Scientist: This site on small ribosomal subunit protein bS20 mixes greasy helical side chains with lysines and polar groups, so a binder must cover the former without stranding the latter away from water. Ours is a nanobody, with both chains numbered sequentially rather than by antibody convention.

Target: MPSEKSERSSKRKQIRNRSIRSTTRTFIAKARSTIESGDQELASNTVKQAIKSLDKAAKRGVIHSNNAARRKSRLVKKLNSIPQ

Starting binder: EVQLLESGGGEVQPGGSLRLSCAASGFLLWPYFMSWYRQAPGKQREWVSTIDYDDSTYYAESVKGRFTISRDNAKNTLYLQMSSLRAEDTAVYYCAKAELLSSDSPSDPGAYDYWGQGTLVTVKP

The two are predicted to dock like this:
């Protein structure tokens, strides 16, 4: 059985990881929505936030680094498709 | 189409300074890892510096403290400010754009899918 200290650390990690996943999904959804709106400046800001959240999630081991990289690539490709 | 156009190269005395520019067209520059490489005659391309989307910067040991990478997102342009130049800095300098799915190593030239034509920097002996 893990110690009480080890169990408290594990529970804090679980709560943090769920929050990071939820935040990342929200930023990705907002980035996609703003890209569809065609506002280059707003889309750039929201894509940057999504990239930061994906990188944080990958650094913390919440998602696999390959998953984060693919999601970033797809968002940026969509961003580049907005006419300038 | 994606284009990278370097400029600002030239001839300079040792200890001098130059500022290189890389104008990007056909894509937004800021989301990608952007790098400077250089290639001296008879040598392989050598990684010089990288800038990330969050303005984190990375330098080859041989140029730390002397070179500064930066970008101007409004002009869609990458820069390399070079100072305290030495003869061994003589090379053709290239800017390069990475895929977002790049390796963990900015010094791997295989991570870059577009390259400029290069600009020559000559530091007199």
């Amino acid at each position: 059985m893990p110690s009480e200290k080890s169990e408290r650390s594990s529970k804090r990690k679980q709560i943090r990881n769920r929050s990071i996943r939820s935040t990342t999904r929200t930023f990705i959804a907002k980035a996609r929505s703003t890209i569809e709106s065609g506002d280059q400046e707003l889309a750039s800001n929201t894509v940057k936030q999504a990239i930061k959240s994906l990188d944080k999630a990958a650094k913390r081991g919440v998602i696999h680094s390959n998953n984060a990289a693919r999601r970033k690539s797809r968002l940026v490709k969509k961003l580049n498709s907005i006419p300038q | 189409e994606v284009q990278l156009l370097e400029s600002g190269g030239g001839e300079v005395q040792p200890g001098g300074s130059l500022r290189l520019s890389c104008a990007a067209s056909g894509f937004l520059l800021w989301p990608y890892f952007m790098s400077w490489y250089r290639q001296a005659p008879g040598k392989q391309r050598e990684w010089v510096s990288t800038i990330d989307y969050d303005d984190s910067t990375y330098y080859a040991e041989s140029v730390k403290g002397r070179f500064t990478i930066s970008r101007d997102n409004a002009k869609n342009t990458l820069y390399l400010q070079m100072s305290s130049l030495r003869a061994e800095d003589t090379a053709v300098y290239y800017c390069a754009k990475a895929e977002l799915l790049s390796s963990d190593s900015p010094s791997d030239p295989g991570a870059y899918d577009y390259w400029g034509q290069g600009t020559l920097v000559t530091v007199k002996p």

How do they meet?

Colleague: All structures and binding outcomes here are computed, not measured. In the binder's CDR1 loop, Leu28, Trp30, Pro31 and Tyr32 cover the surface around target Val47, Val76 and Leu79. Tyr53 in CDR2 lies against target Ile51, while Leu100 and Leu101 in CDR3 follow the target helix from Ala69 to Val76.

Scientist: Take binder leucine 28 to glutamine, tyrosine 53 to tryptophan and leucine 101 to tyrosine. Does this candidate bind more poorly than the parent sequence?

Colleague: Yes, predicted binding is far weaker, with no reliable pose. Leu28 originally touches target Leu79, and Tyr53 hydrogen-bonds to target Asp55. Glutamine is less greasy and tryptophan lacks the hydroxyl, so either could contribute.

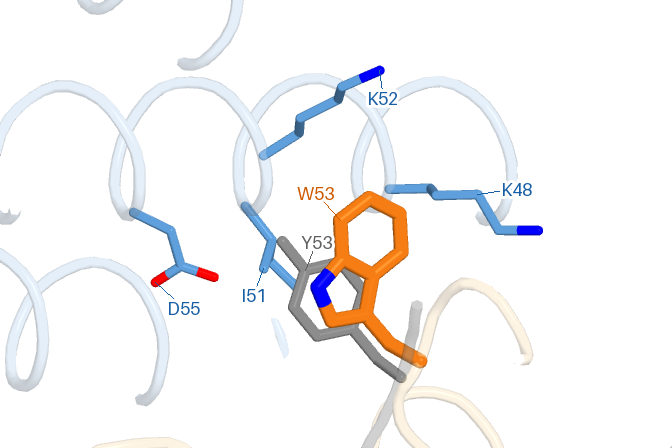
Tyrosine 53 to tryptophan near target Ile51 and Asp55, with the old side chain gray, the new orange and target residues blue. These views use one predicted model apiece and draw its polar contacts as dashes; the text counts only contacts that most of the models share.

Scientist: Are leucine 28 to tyrosine, tryptophan 30 to threonine and leucine 100 to asparagine likely to hurt?

Colleague: Yes, the predicted loss is large, and placement is uncertain. Trp30 spans target Ser44, Val47, Lys48 and Leu79, while Leu100 meets Lys72 and Val76. Small polar replacements probably cover that surface poorly.

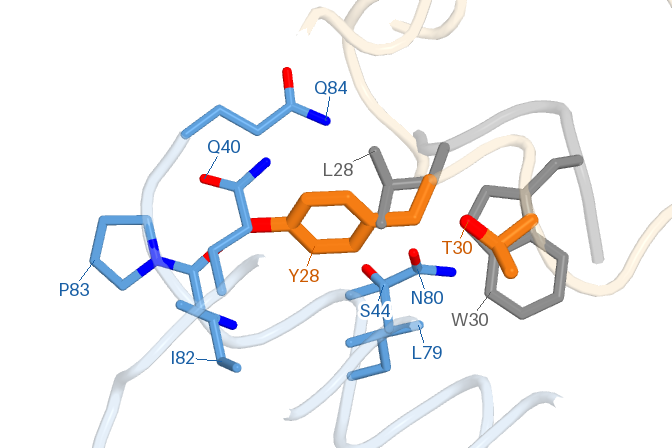
Leucine 28 to tyrosine and tryptophan 30 to threonine near target Ser44, Leu79 and Asn80.

Scientist: Tell me plainly whether leucine 28 to isoleucine with tyrosine 53 to leucine helps or harms.

Colleague: It harms predicted binding greatly, leaving no dependable pose. Tyr53 rests against target Lys48, Ile51 and Lys52. Leucine stays hydrophobic but cannot keep the Asp55 hydrogen bond, though altered branching at binder position 28 may also matter.

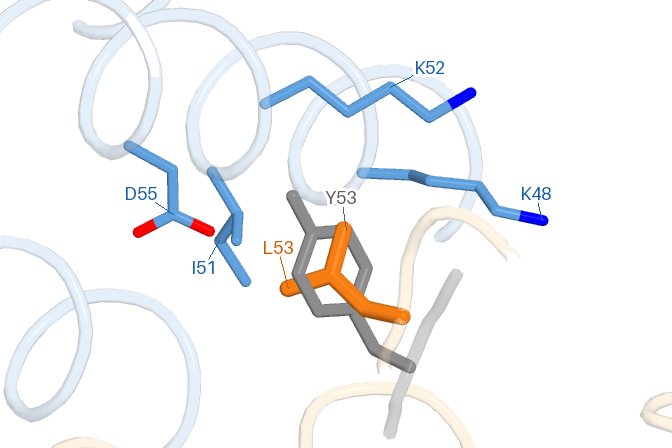
Tyrosine 53 to leucine beside target Lys48, Ile51, Lys52 and Asp55.

Scientist: Do proline 31 to alanine, phenylalanine 33 to aspartate and glutamate 99 to leucine compromise recognition?

Colleague: Yes, severely in the prediction, and docking is unresolved. Of these, only Pro31 steadily touches the target, at Val76. Its ring may also brace CDR1, but the edits cannot be separated.

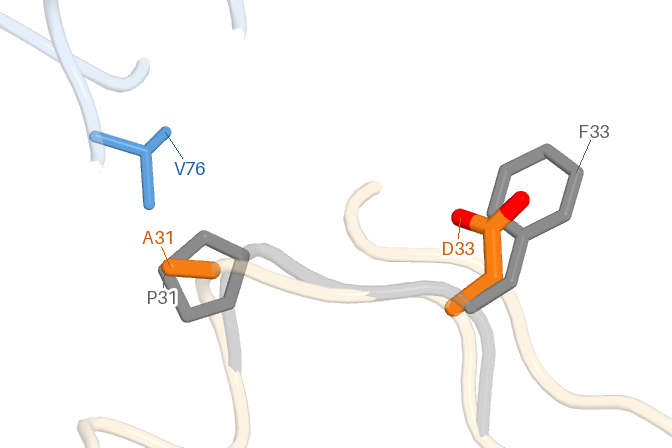
Proline 31 to alanine and phenylalanine 33 to aspartate, overlaid on the parent pose near target Val76.

Scientist: Is binding poorer with tryptophan 30 to tyrosine, proline 31 to methionine and tyrosine 32 to leucine?

Colleague: Yes, it is predicted to be weaker, without a trustworthy pose. Tyr32 leans on target Val76 and hydrogen-bonds to Asn80. Leucine's side chain cannot make that bond, and the smaller ring at binder position 30 may cover less.

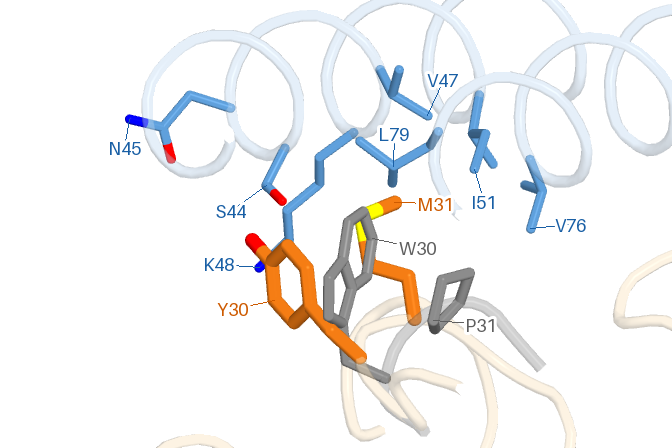
Tryptophan 30 to tyrosine and proline 31 to methionine, overlaid on the parent pose near target Val47, Val76 and Leu79.

Scientist: Would tryptophan 30 to glutamine with proline 31 to leucine hurt the interaction?

Colleague: Yes, the expected damage is large. The new contacts are uncertain, but losing both the broad ring over target Val47 and the rigid proline against Val76 plausibly undermines CDR1.

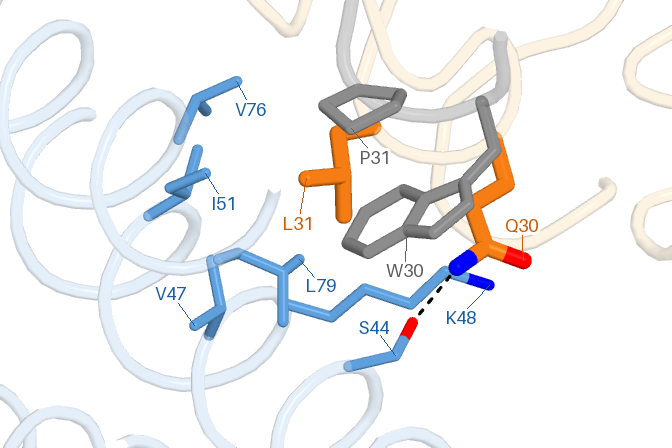
Tryptophan 30 to glutamine and proline 31 to leucine beside target Val47, Val76 and Leu79.

Scientist: Do leucine 28 to tyrosine, tyrosine 32 to histidine and leucine 101 to threonine help or harm?

Colleague: They harm modelled binding badly, and no clear pose emerges. Histidine may fall short of target Asn80, and threonine offers less surface where Leu101 meets target Ala69 and Ser73.

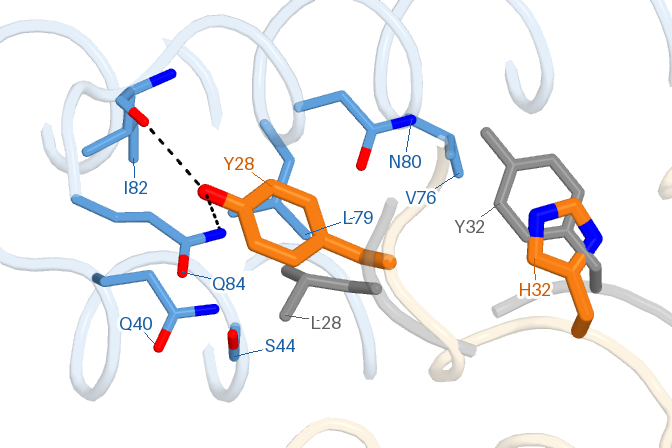
Leucine 28 to tyrosine and tyrosine 32 to histidine near target Val76, Leu79 and Asn80.

Scientist: Does recognition suffer with tyrosine 53 to lysine, leucine 100 to glutamate and leucine 101 to isoleucine?

Colleague: Yes, predicted recognition falls sharply. The new charges might seem to complement target Asp55 and Lys72, but no reliable pose supports those pairings. Lost hydrophobic packing may outweigh any attraction.

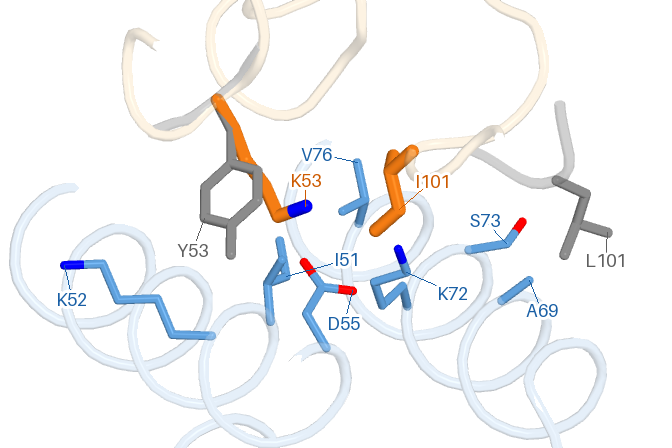
Leucine 101 to isoleucine and tyrosine 53 to lysine, overlaid on the parent pose near target Asp55, Ala69 and Ser73.

Scientist: Does the candidate with aspartate 54 to leucine and serine 56 to threonine bind more poorly?

Colleague: No, it is predicted to bind more strongly, and becomes the parent sequence. In CDR2, Asp54 has no steady contact, whereas Leu54 lies against target Lys52, perhaps along its hydrocarbon stem. Binder position 56 stays off the interface. Leu28 also gains target Gln40, while Tyr53 loses target Lys48. Neither edit is tested alone.

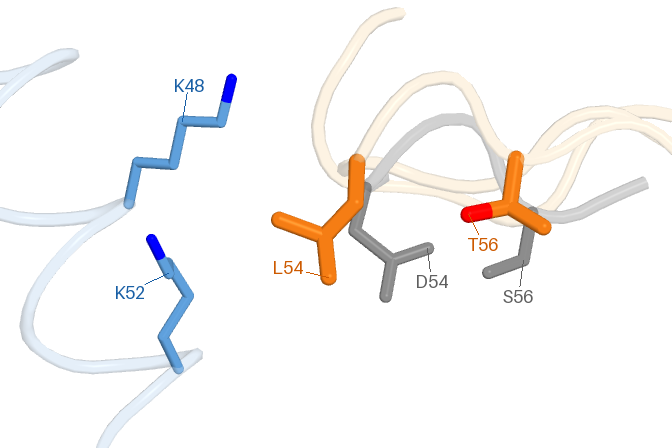
Aspartate 54 to leucine and serine 56 to threonine near target Lys48 and Lys52.

Scientist: Are phenylalanine 27 to leucine, tryptophan 30 to threonine and tyrosine 53 to histidine likely to hurt?

Colleague: Yes, computed binding is far worse, with placement unresolved. Phe27 only grazes target Asn80, so shrinking the aromatics over target Val47 and Ile51 seems the likelier cause.

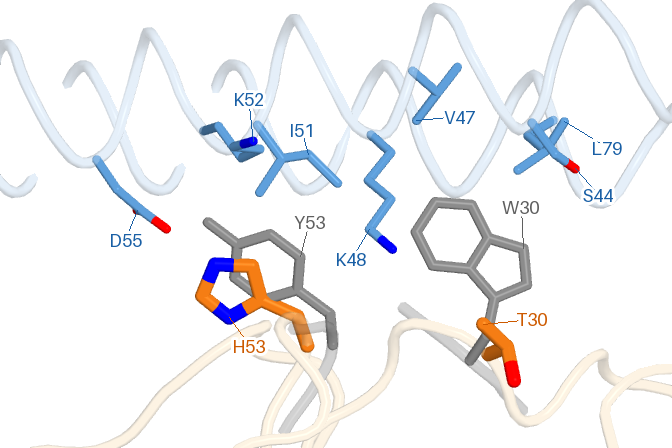
Tyrosine 53 to histidine and tryptophan 30 to threonine, overlaid on the parent pose near target Val47, Ile51 and Asp55.

Scientist: Plainly, do tyrosine 58 to aspartate, leucine 100 to isoleucine and aspartate 104 to arginine help or harm?

Colleague: They help predicted binding, and all enter the parent sequence. Ile100 keeps target Lys72 and Val76 and adds Ser73, possibly through its different branching. Binder positions 58 and 104 make no lasting contact before or after, but could contribute indirectly.

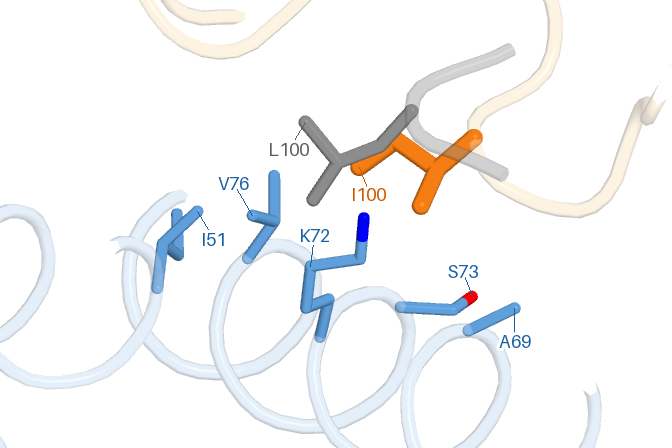
Leucine 100 to isoleucine beside target Lys72, Ser73 and Val76.

Scientist: Do leucine 54 to aspartate, isoleucine 100 to leucine and alanine 111 to glutamate compromise recognition?

Colleague: Yes, predicted recognition weakens, so the parent sequence stays. Binder position 54 loses target Lys52, and positions 100 and 101 both lose target Ser73. Reduced packing may explain it, although Glu111 adds a charge to CDR3 without steadily touching the target.

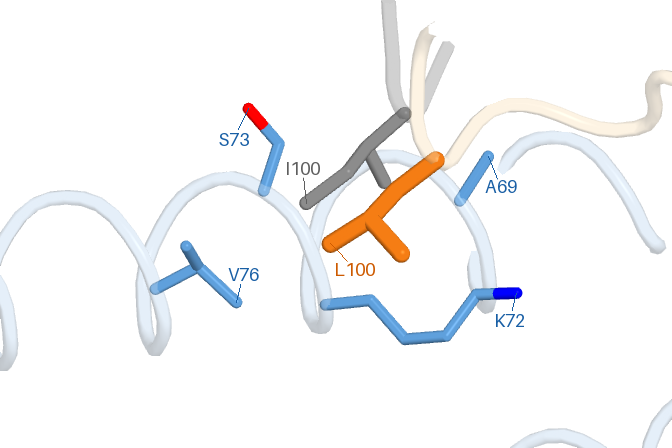
Isoleucine 100 to leucine beside target Lys72, Ser73 and Val76.

Scientist: Is binding weaker with leucine 28 to histidine, proline 31 to leucine and leucine 54 to aspartate?

Colleague: Yes, far weaker in the prediction, with no settled pose. The replaced residues touch target Gln40, Leu79, Val76 and Lys52, so packing probably suffers in two loops at once.

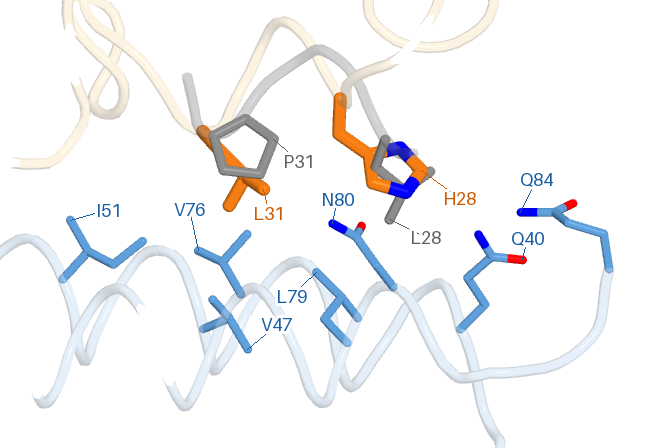
Leucine 28 to histidine and proline 31 to leucine near target Gln40, Val76 and Leu79.

Scientist: Would tryptophan 30 to glycine with isoleucine 100 to phenylalanine hurt?

Colleague: Yes, a large loss is expected, and the pose is doubtful. Glycine removes the ring of Trp30, a residue that in this parent also hydrogen-bonds to target Ser44. Phenylalanine may crowd the target helix around Ser73.

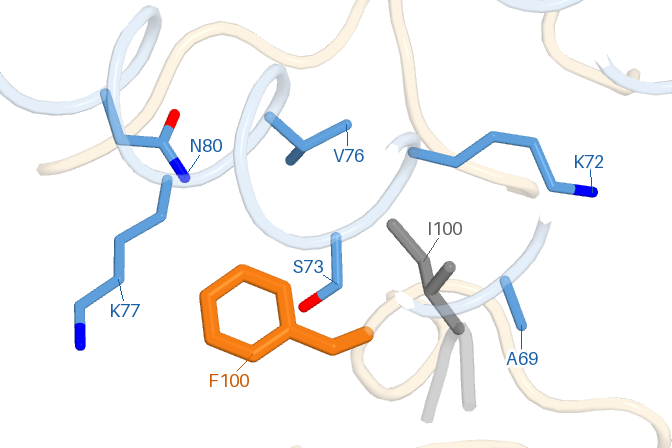
Isoleucine 100 to phenylalanine beside target Lys72, Ser73 and Val76.

Scientist: Do leucine 28 to serine, tryptophan 30 to tyrosine and tyrosine 32 to isoleucine help or harm?

Colleague: They harm predicted binding greatly. The new arrangement is uncertain, but all three side chains shrink, probably uncovering target Val76 and Leu79, and isoleucine lacks a hydroxyl for target Asn80.

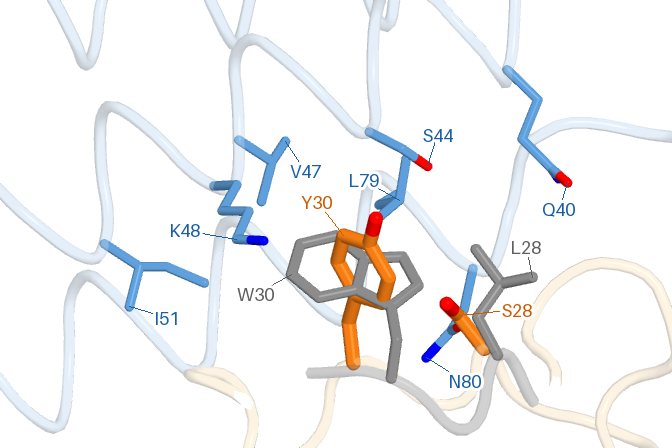
Tryptophan 30 to tyrosine and leucine 28 to serine, overlaid on the parent pose near target Ser44, Val47 and Leu79.

Scientist: Is recognition compromised by phenylalanine 33 to arginine, glutamate 99 to aspartate and isoleucine 100 to leucine?

Colleague: No, predicted recognition improves, and this becomes the parent sequence. Leu100 keeps target Ser73 and Val76 but loses Lys72, while binder positions 33 and 99 remain without steady partners. These contacts do not explain the gain.

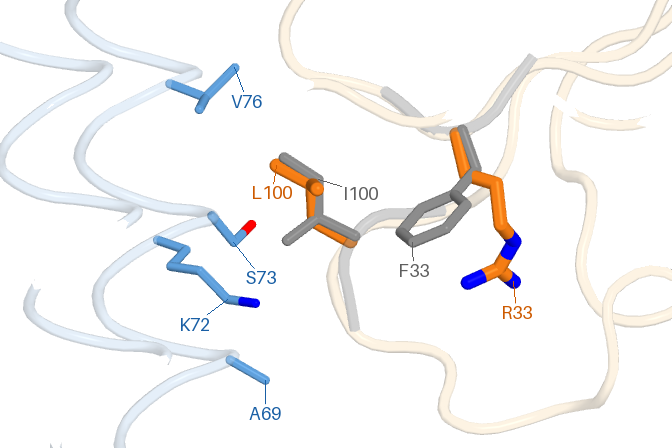
Isoleucine 100 to leucine and phenylalanine 33 to arginine, with target Lys72, Ser73 and Val76.

Scientist: Which candidate is best overall?

Colleague: That last one, with a confidently modelled interface and far better predicted binding than the start. It carries Arg33, Leu54, Thr56, Asp58, Asp99 and Arg104, with position 100 back to leucine.

Final binder: EVQLLESGGGEVQPGGSLRLSCAASGFLLWPYRMSWYRQAPGKQREWVSTIDYLDTTDYAESVKGRFTISRDNAKNTLYLQMSSLRAEDTAVYYCAKADLLSSRSPSDPGAYDYWGQGTLVTVKP

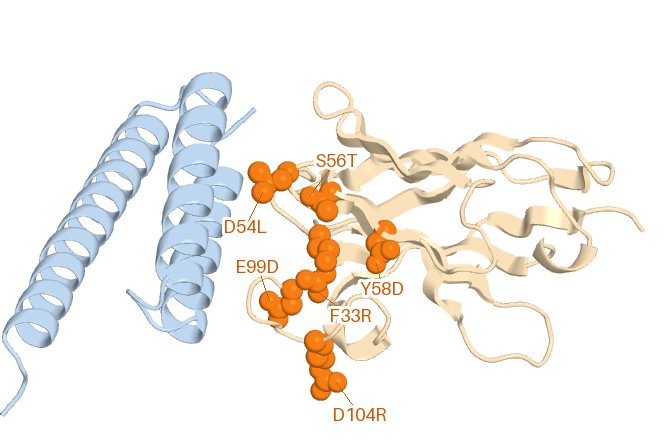
The final complex, with the target pale blue, the binder pale orange and side chains that differ from the start as orange spheres.

Scientist: What does this target want from a binder?

Colleague: The predictions favor aromatics that combine packing with hydrogen bonds: Trp30 over target Val47 and Leu79, bonding to Ser44; Tyr32 over Val76, bonding to Asn80; and Tyr53 over Ile51, bonding to Asp55. Around them they favor aliphatic binder residues: Leu28, Pro31, Leu101, leucine or isoleucine at 100, and leucine rather than aspartate at 54, even beside a target lysine.

They disfavor combinations that replace those aromatics or the proline, or put polar side chains at the aliphatic positions. Because every candidate combines edits, each position's preference remains an inference.